Designing a minibinder against a bS18 acetyltransferase

An exposed β-strand edge poses a double chemical problem: its backbone needs hydrogen-bond partners in the right register, while the side chains around it need a mix of greasy and charged neighbours. Here the target is the [ribosomal protein bS18]-alanine N-acetyltransferase from Bryobacterales. The site takes in one of its strands, an adjacent helix and nearby loops. Every structure and outcome below is computed, and nothing was measured.

Target sequence: MLEADLPAVAAIQAATTHAAQWPPASYLTRESWVAELNGVVIGFLVLLPLPPGEAEVLNIAVSPDFQRRGVGRALLNRASPRTLHLEVRESNAAARAFYQSLGFQETGRRRAYYQHPSEDAILLSR

Starting binder, 66 residues: GLTRRRTEDGVIFTLPIREDKKGNSLKARVFFPKGTISEKEQEEFVRDYEENKDKYNKIYDDDPLQ

Modelled complex:
Amino acid sequence: MLEADLPAVAAIQAATTHAAQWPPASYLTRESWVAELNGVVIGFLVLLPLPPGEAEVLNIAVSPDFQRRGVGRALLNRASPRTLHLEVRESNAAARAFYQSLGFQETGRRRAYYQHPSEDAILLSR
Amino acid sequence: GLTRRRTEDGVIFTLPIREDKKGNSLKARVFFPKGTISEKEQEEFVRDYEENKDKYNKIYDDDPLQ
């Protein structure tokens, strides 16, 4: 991901209700991927590598116009063969369904992980 | 195939993911900021792509990009 990608990344993130809402400029210092369709950015993946063989998914989103066409799965294949981890609020059913569709499975729970309001995290891995 | 572009600020890799029958091309692009990927790690990245390129360059009939 380059600075020039940030307007598109911000727009995709804002349009994606299940996606994390971190400041997009913070992605520039991470292992971060964009998906380009004919040169146009339509999706992104942000990883925190956890050597050896693991990474945390900090965010993944695909433009609503291109969802359910395998773009998210194709981005995640770039993280292979690493094991991928993330956390979501227990109440965030949309995010949980999204990650399950990408092959993530529940691996645990952290009590009161989130604040304002206090809520458990569901741990997902792929 | 894979392209690598070295810049003042880091290294850019661009990889084909797939094409549909209409010729629409989906690519993945990553940027590694300066100091975050060694020359050895870059060569491992290139080798991983070369070993798996048939997987990355497939055309998918059942999942059009447009």
């Amino acid at each position: 991901m380059l600075e020039a990608d940030l307007p598109a990344v911000a727009a995709i993130q804002a349009a994606t209700t299940h996606a994390a809402q971190w400041p997009p400029a913070s992605y520039l210092t991470r292992e971060s991927w964009v998906a380009e369709l004919n040169g146009v950015v339509i999706g992104f993946l942000v990883l925190l590598p956890l050597p050896p063989g693991e990474a945390e998914v900090l965010n993944i989103a695909v433009s609503p116009d291109f969802q359910r066409r395998g773009v998210g799965r194709a981005l995640l294949n770039r993280a292979s063969p690493r094991t991928l981890h993330l956390e979501v609020r227990e109440s965030n059913a949309a995010a949980r369904a999204f990650y399950q569709s990408l092959g993530f499975q529940e691996t645990g729970r952290r009590r009161a992980y989130y604040q304002h309001p206090s809520e458990d995290a569901i741990l997902l891995s792929r | 195939g894979l392209t690598r572009r070295r810049t003042e600020d880091g290294v850019i890799f661009t990889l084909p993911i797939r094409e549909d029958k209409k010729g629409n091309s989906l690519k993945a692009r990553v940027f590694f900021p300066k100091g975050t990927i060694s020359e050895k790690e870059q060569e491992e990245f290139v080798r991983d792509y070369e070993e798996n390129k048939d997987k990355y360059n497939k055309i998918y009939d059942d999942d059009p990009l447009q």

The binder's third strand pairs with the target backbone at V34, E36 and N38. Binder L15, A28, V30 and F45 gather around target W33, and binder R29 forms salt bridges with target D5 and E36. Each mutant is made from the incumbent, the best design so far, and compared with it.

1. The mutant is A28→K/D63→E; relative to the incumbent, predicted binding deteriorates sharply. In the binder's third strand, K28 keeps alanine's contact with target W33 and reaches the target backbone at A74 and N77. Loop residue D63 rests against target R69, whereas E63 only grazes R68 and R69. Either a crowded lysine or the looser loop could be responsible. Neither replacement is kept.

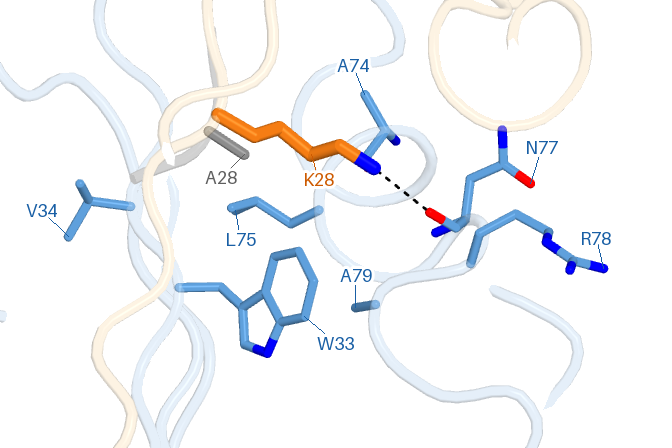
A28→K beside target W33, A74, N77 and R78, with the old side chain gray, the new one orange and target residues blue. Dashes in these pictures mark polar contacts in a single prediction; only those that persist from model to model count as bonds in the text.

2. With Y60→F, the predicted affinity of the binder for the target stays about where it was. Y60, in the binder's helix, has no lasting target contact, while F60 settles against target G70, V71 and A74. Dropping the hydroxyl plausibly suits that nonpolar patch, but the starting design remains the incumbent.

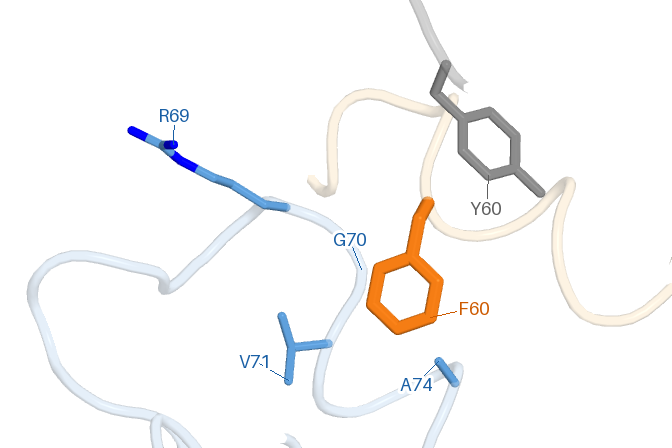
Y60→F near target G70, V71 and A74, with the old binder laid onto the new pose.

3. If the binder is given R29→P/L65→F, it is predicted to bind the target far worse. No reliable complex emerges, so the new contacts are unknown. Proline lacks both the charge R29 offers target D5 and E36 and an amide hydrogen for strand pairing at target V34. That makes it the natural suspect, although loop residue L65, which lies against target L37, changes too.

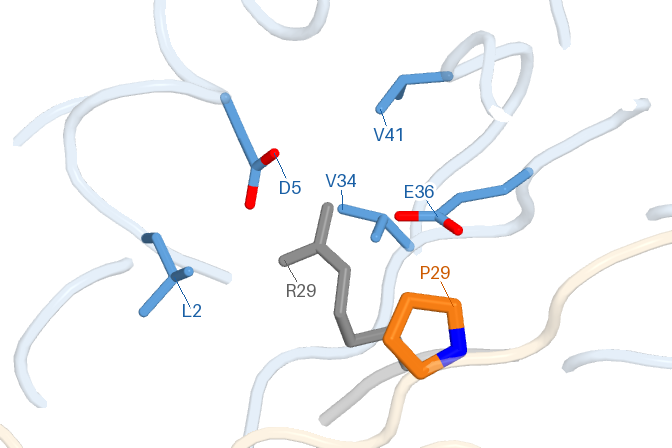
R29→P near target D5, V34 and E36, with the mutant laid onto the earlier design's pose.

4. For A28→P/D48→Y, modelled binding deteriorates sharply, and the binder cannot be placed with any certainty. A28 sits against target W33, whereas D48, in the binder's helix, has no persistent target partner. Proline probably distorts the pairing strand, but the tyrosine's share is unknown.

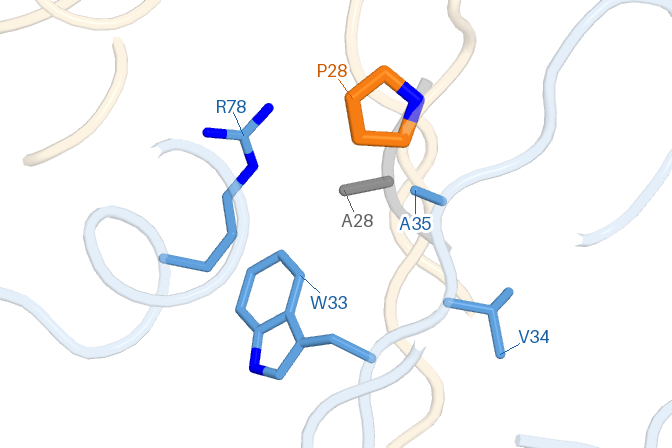
A28→P near target W33, V34 and A35.

5. With A28→K alone, predicted affinity falls steeply, so this replacement is harmful without any change at 63. K28 again touches target W33 and hydrogen-bonds to the backbone of target A74 and N77. Binder K55 now lies near the like-charged target R78, and binder L65 leaves target L37. The new hydrogen bonds probably cannot repay the cost of tucking a positive charge beside an arginine.

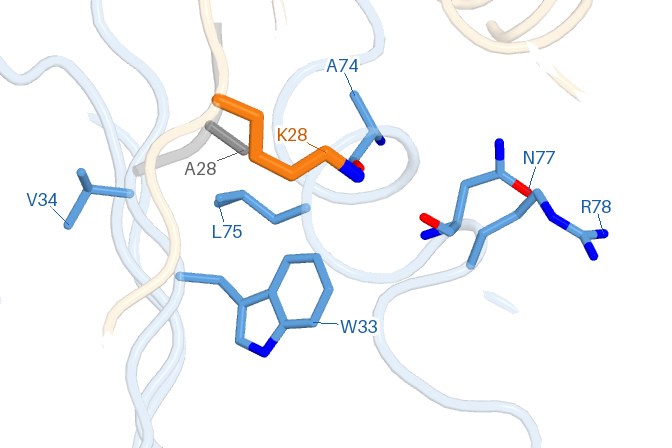
A28→K among target W33, A74, N77 and R78.

6. Given L26→F/L65→P, the binder is expected to bind about as well as before. In the third strand, F26 turns leucine's glancing contacts into firm ones with target L37, I42 and V71, while P65 gives up target L37. The pose shifts: binder N24 and S25 lose their hydrogen bonds to target N38, and binder P16, I17 and R18 gain contacts with target R78, L75 and R69, respectively. Gains and losses seem to cancel, and the incumbent stays.

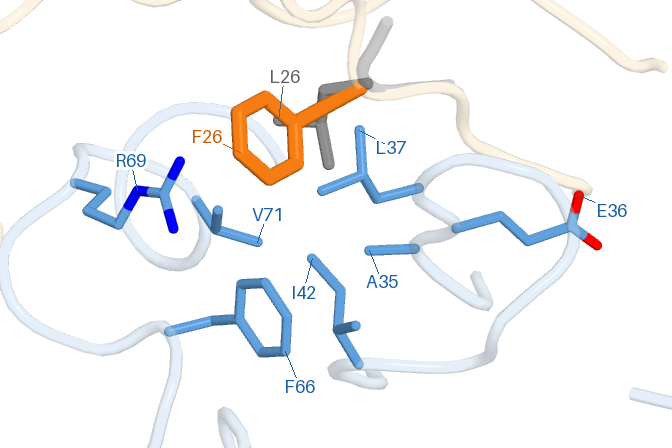
L26→F beside target L37, I42 and V71.

7. Next is D63→V; against the incumbent, predicted binding improves. Both side chains rest on target R69, but the aspartate forms no salt bridge there, so valine may suit the arginine's hydrocarbon stem better. Binder I17 also gains target R78, and binder Y60 gains target G70 and R73. This mutant becomes the incumbent.

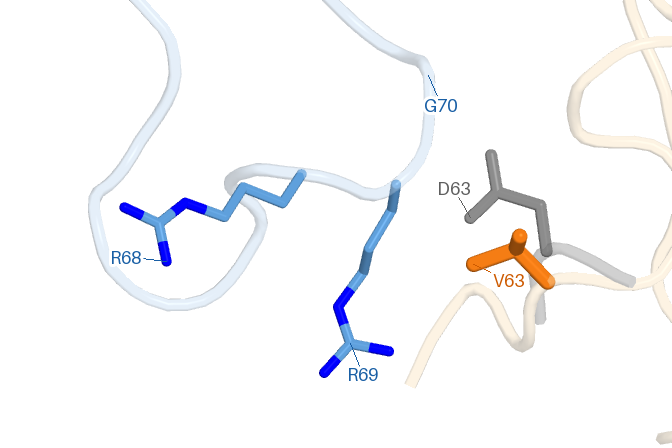
D63→V near target R68, R69 and G70.

8. With V30→D, computed affinity falls steeply. This third-strand position still touches target W33, but now presses a carboxylate against the indole, presumably at a high desolvation cost. Next door, binder F31 loses its backbone bond to target S32, and binder F32 loses target E31. Valine stays.

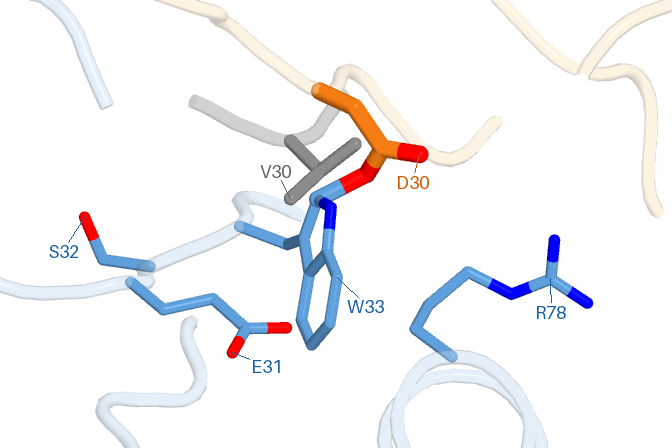
V30→D beside target E31, S32 and W33.

9. A binder carrying K27→L/F45→E is predicted to bind worse. L27 preserves the backbone bond to target E36, which needs no particular side chain. In the binder's helix, E45 gives up phenylalanine's contact with target W33 and puts a negative charge near target E31. That looks the likelier cause, though it is not isolated. A new salt bridge from binder D48 to target R78 does not rescue the pair.

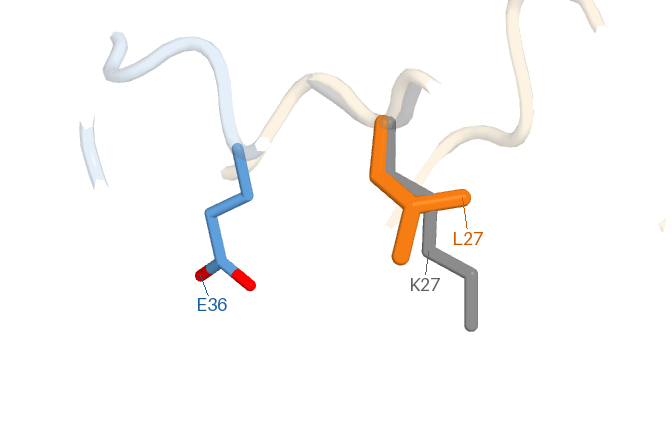
K27→L next to target E36.

10. For N24→Y/L65→D, predicted binding deteriorates badly. At the start of the third strand, Y24 lies against target L37 and N38 but lacks asparagine's hydrogen bond to N38. D65 abandons target L37, and binder V63 loses target R69. The loop seems to peel away when a charge replaces its leucine, but either replacement could contribute.

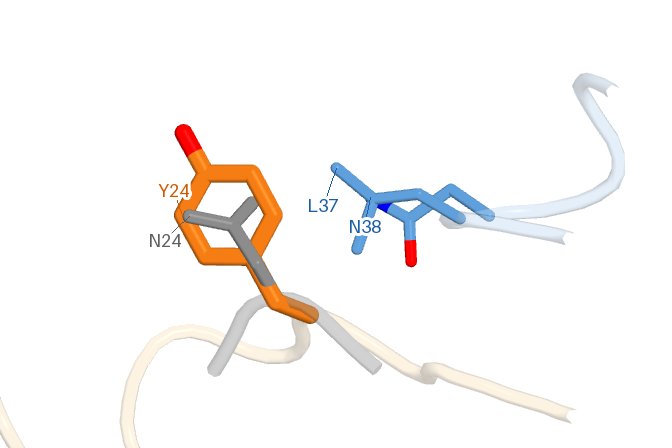
N24→Y beside target L37 and N38.

11. With A28→L, expected affinity stays roughly where it was. Leucine retains target W33 and adds target A35, L75 and R78, while binder I17 and R18 lose their contacts with target R78 and R69. There is evidently room here, which suggests that lysine's problem is more charge than bulk. Alanine is retained.

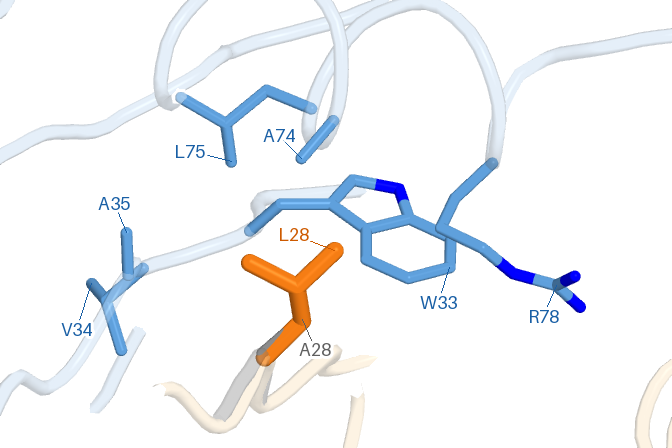
A28→L among target W33, A35, L75 and R78.

12. If the binder receives N57→A/Y60→F, it is predicted to bind the target better. Position 57, in the binder's helix, has no regular target contact before or after. Position 60 moves from target G70 and R73 to A74, and binder I59 gains target A74 and N77, although binder L15 and I17 lose contacts. Alanine may steady the helix while phenylalanine seats it. Y60→F was neutral on the starting design, so the gain may depend on A57 or V63. Both replacements join the incumbent.

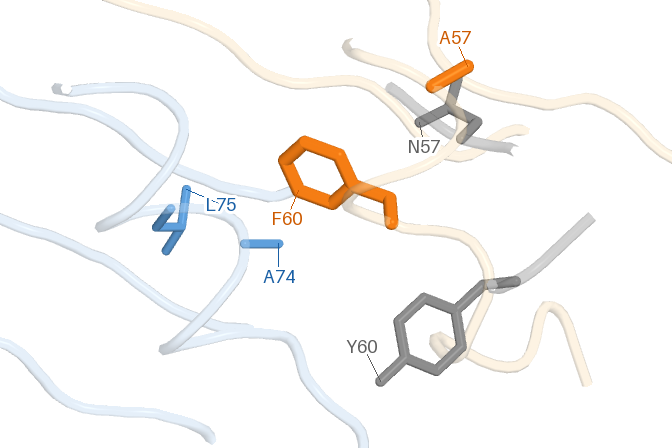
N57→A/Y60→F near target A74 and L75, with the old binder laid onto the new pose.

13. The mutant is R29→M/F60→V; modelled binding deteriorates sharply. M29 keeps the backbone bond to target V34 but cannot form the salt bridges to target D5 and E36. V60 only brushes target A74, where phenylalanine sits firmly. With both strand and helix losing contacts, the damage cannot be apportioned.

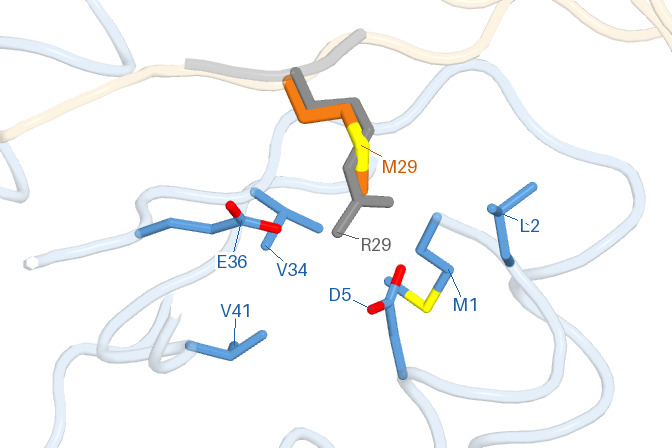
R29→M near target D5, V34 and E36.

14. With F32→W/Y49→M, predicted affinity falls. In the third strand, W32 keeps phenylalanine's contact with target E31, hydrogen-bonds to it and reaches target W33. In the helix, M49 leans on target R78, which tyrosine hardly reaches. Binder P33 loses target E31, but the contacts otherwise look richer and do not explain the decline.

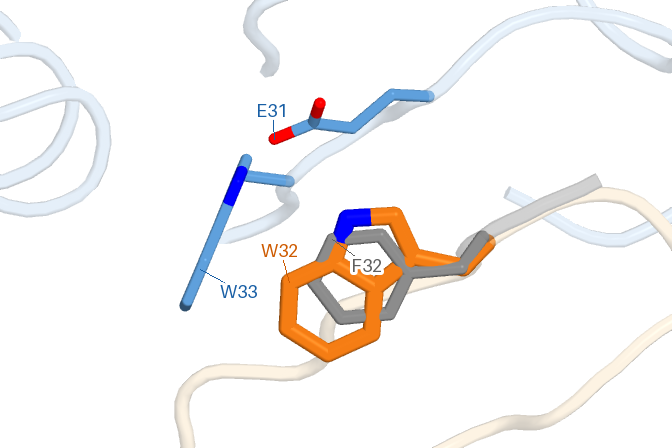
F32→W beside target E31 and W33.

15. Given I12→L/R29→K, the binder is expected to bind worse. In the second strand, L12 touches target L2 as isoleucine does, and K29 preserves the salt bridges to target D5 and E36. Binder K27 and I59 lose side-chain contacts with target E36 and N77, respectively. Arginine's broad guanidinium may span the acids better than lysine's amine, but the leucine cannot be excluded.

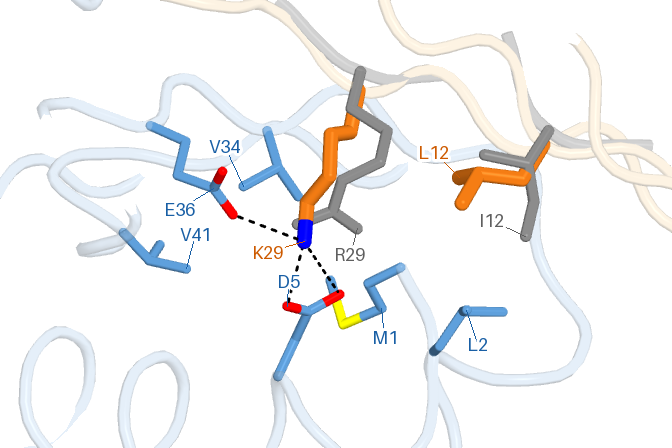
I12→L/R29→K near target L2, D5, V34 and E36.

16. For N24→R/S25→Y, predicted binding deteriorates. R24 still touches target N38 but loses asparagine's hydrogen bond. Y25 keeps serine's backbone bonds to N38 and adds hydrogen bonds to target E36 and G39. Meanwhile binder P64 and L65 slip off target F66 and L37, so the bulkier pair may gain polar contacts at the expense of the loop's fit.

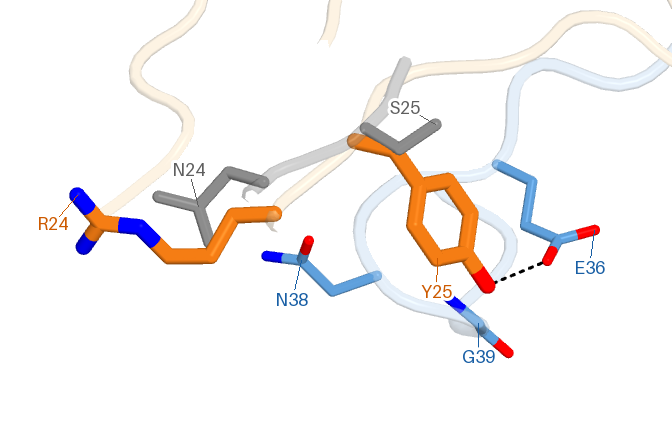
N24→R/S25→Y near target E36, N38 and G39.

17. With A28→L on the present incumbent, computed affinity again stays about level. Alanine here merely skims target V34, whereas leucine reaches target W33, A35 and R78. Filling this space brings no clear benefit in either background, so alanine remains.

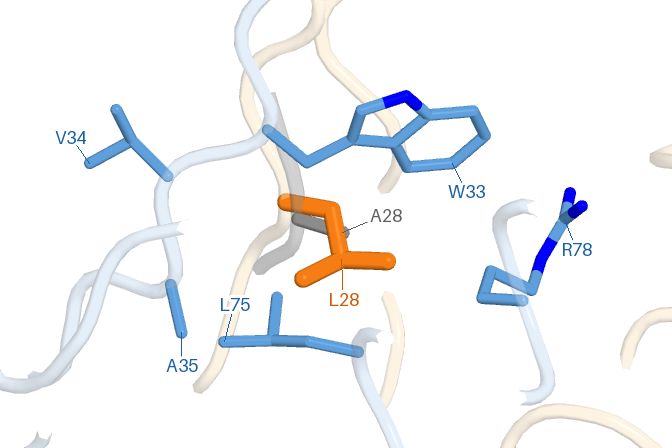
A28→L beside target W33, V34, A35 and R78.

18. If the binder is given I59→E/D61→K, it is predicted to bind better. In the binder's helix, I59 touches target A74 and N77; E59 gives up A74 but hydrogen-bonds to N77 and forms a salt bridge with target R78. Loop position 61 has no stable target contact as either residue, and binder L15 and A28 regain target W33. Glutamate's match to this polar, positive patch is the apparent reason, though K61 may help indirectly. Both are carried forward.

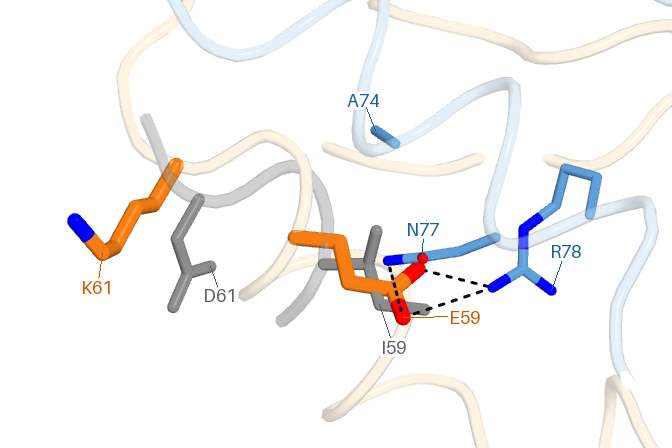
I59→E/D61→K near target A74, N77 and R78.

19. For I12→T, predicted binding persists essentially unchanged. The smaller, more polar threonine in the binder's second strand only grazes target L2, suggesting that isoleucine's contact there contributes little. The incumbent stands.

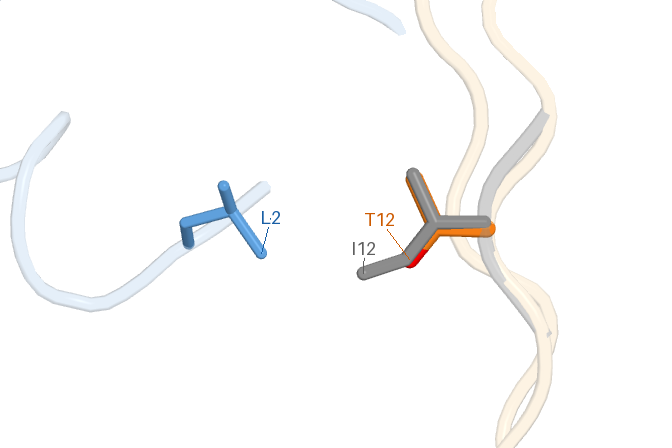
I12→T next to target L2.

The best design overall is mutant 18, which carries N57→A/I59→E/Y60→F/D61→K/D63→V. It is predicted to bind far better than the starting design, with a confidently modelled interface.

Final binder: GLTRRRTEDGVIFTLPIREDKKGNSLKARVFFPKGTISEKEQEEFVRDYEENKDKYAKEFKDVPLQ

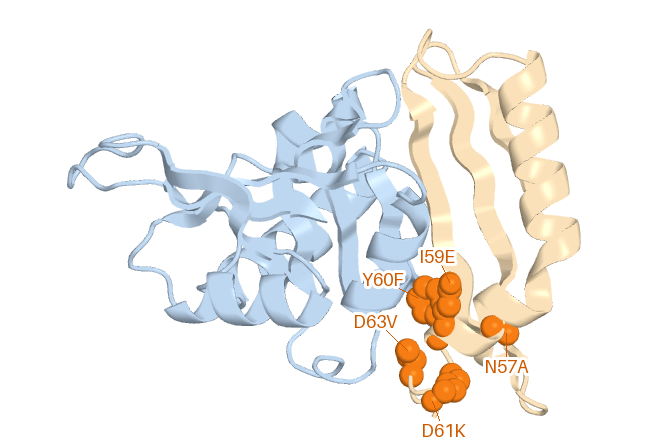
The whole final complex, with the target pale blue, the binder pale orange and side chains that differ from the start as orange spheres.

What does this target want? The predictions favor an unbroken binder strand, with S25, K27, R29 and F31 pairing with the target backbone at N38, E36, V34 and S32. They favor nonpolar side chains around target W33: alanine or leucine at binder 28, valine at 30 and phenylalanine at 45. Arginine at binder 29, facing target D5 and E36, and asparagine at 24, facing target N38, look worth keeping, though neither is replaced on its own.

All the retained replacements lie at the end of the binder's helix and in the following loop. There the predictions favor valine over aspartate at 63 and, as parts of pairs, phenylalanine at 60 against target A74 and glutamate at 59 against target N77 and R78. Binder positions 12 and 26 appear more forgiving.

The clearest things to avoid are lysine at binder 28 and aspartate at 30. Proline at 28 or 29 and acids at 45 or 65 are also suspect, though only seen in double mutants. Extra contacts alone do not earn better predicted binding, so match each side chain to its surroundings and check what it displaces.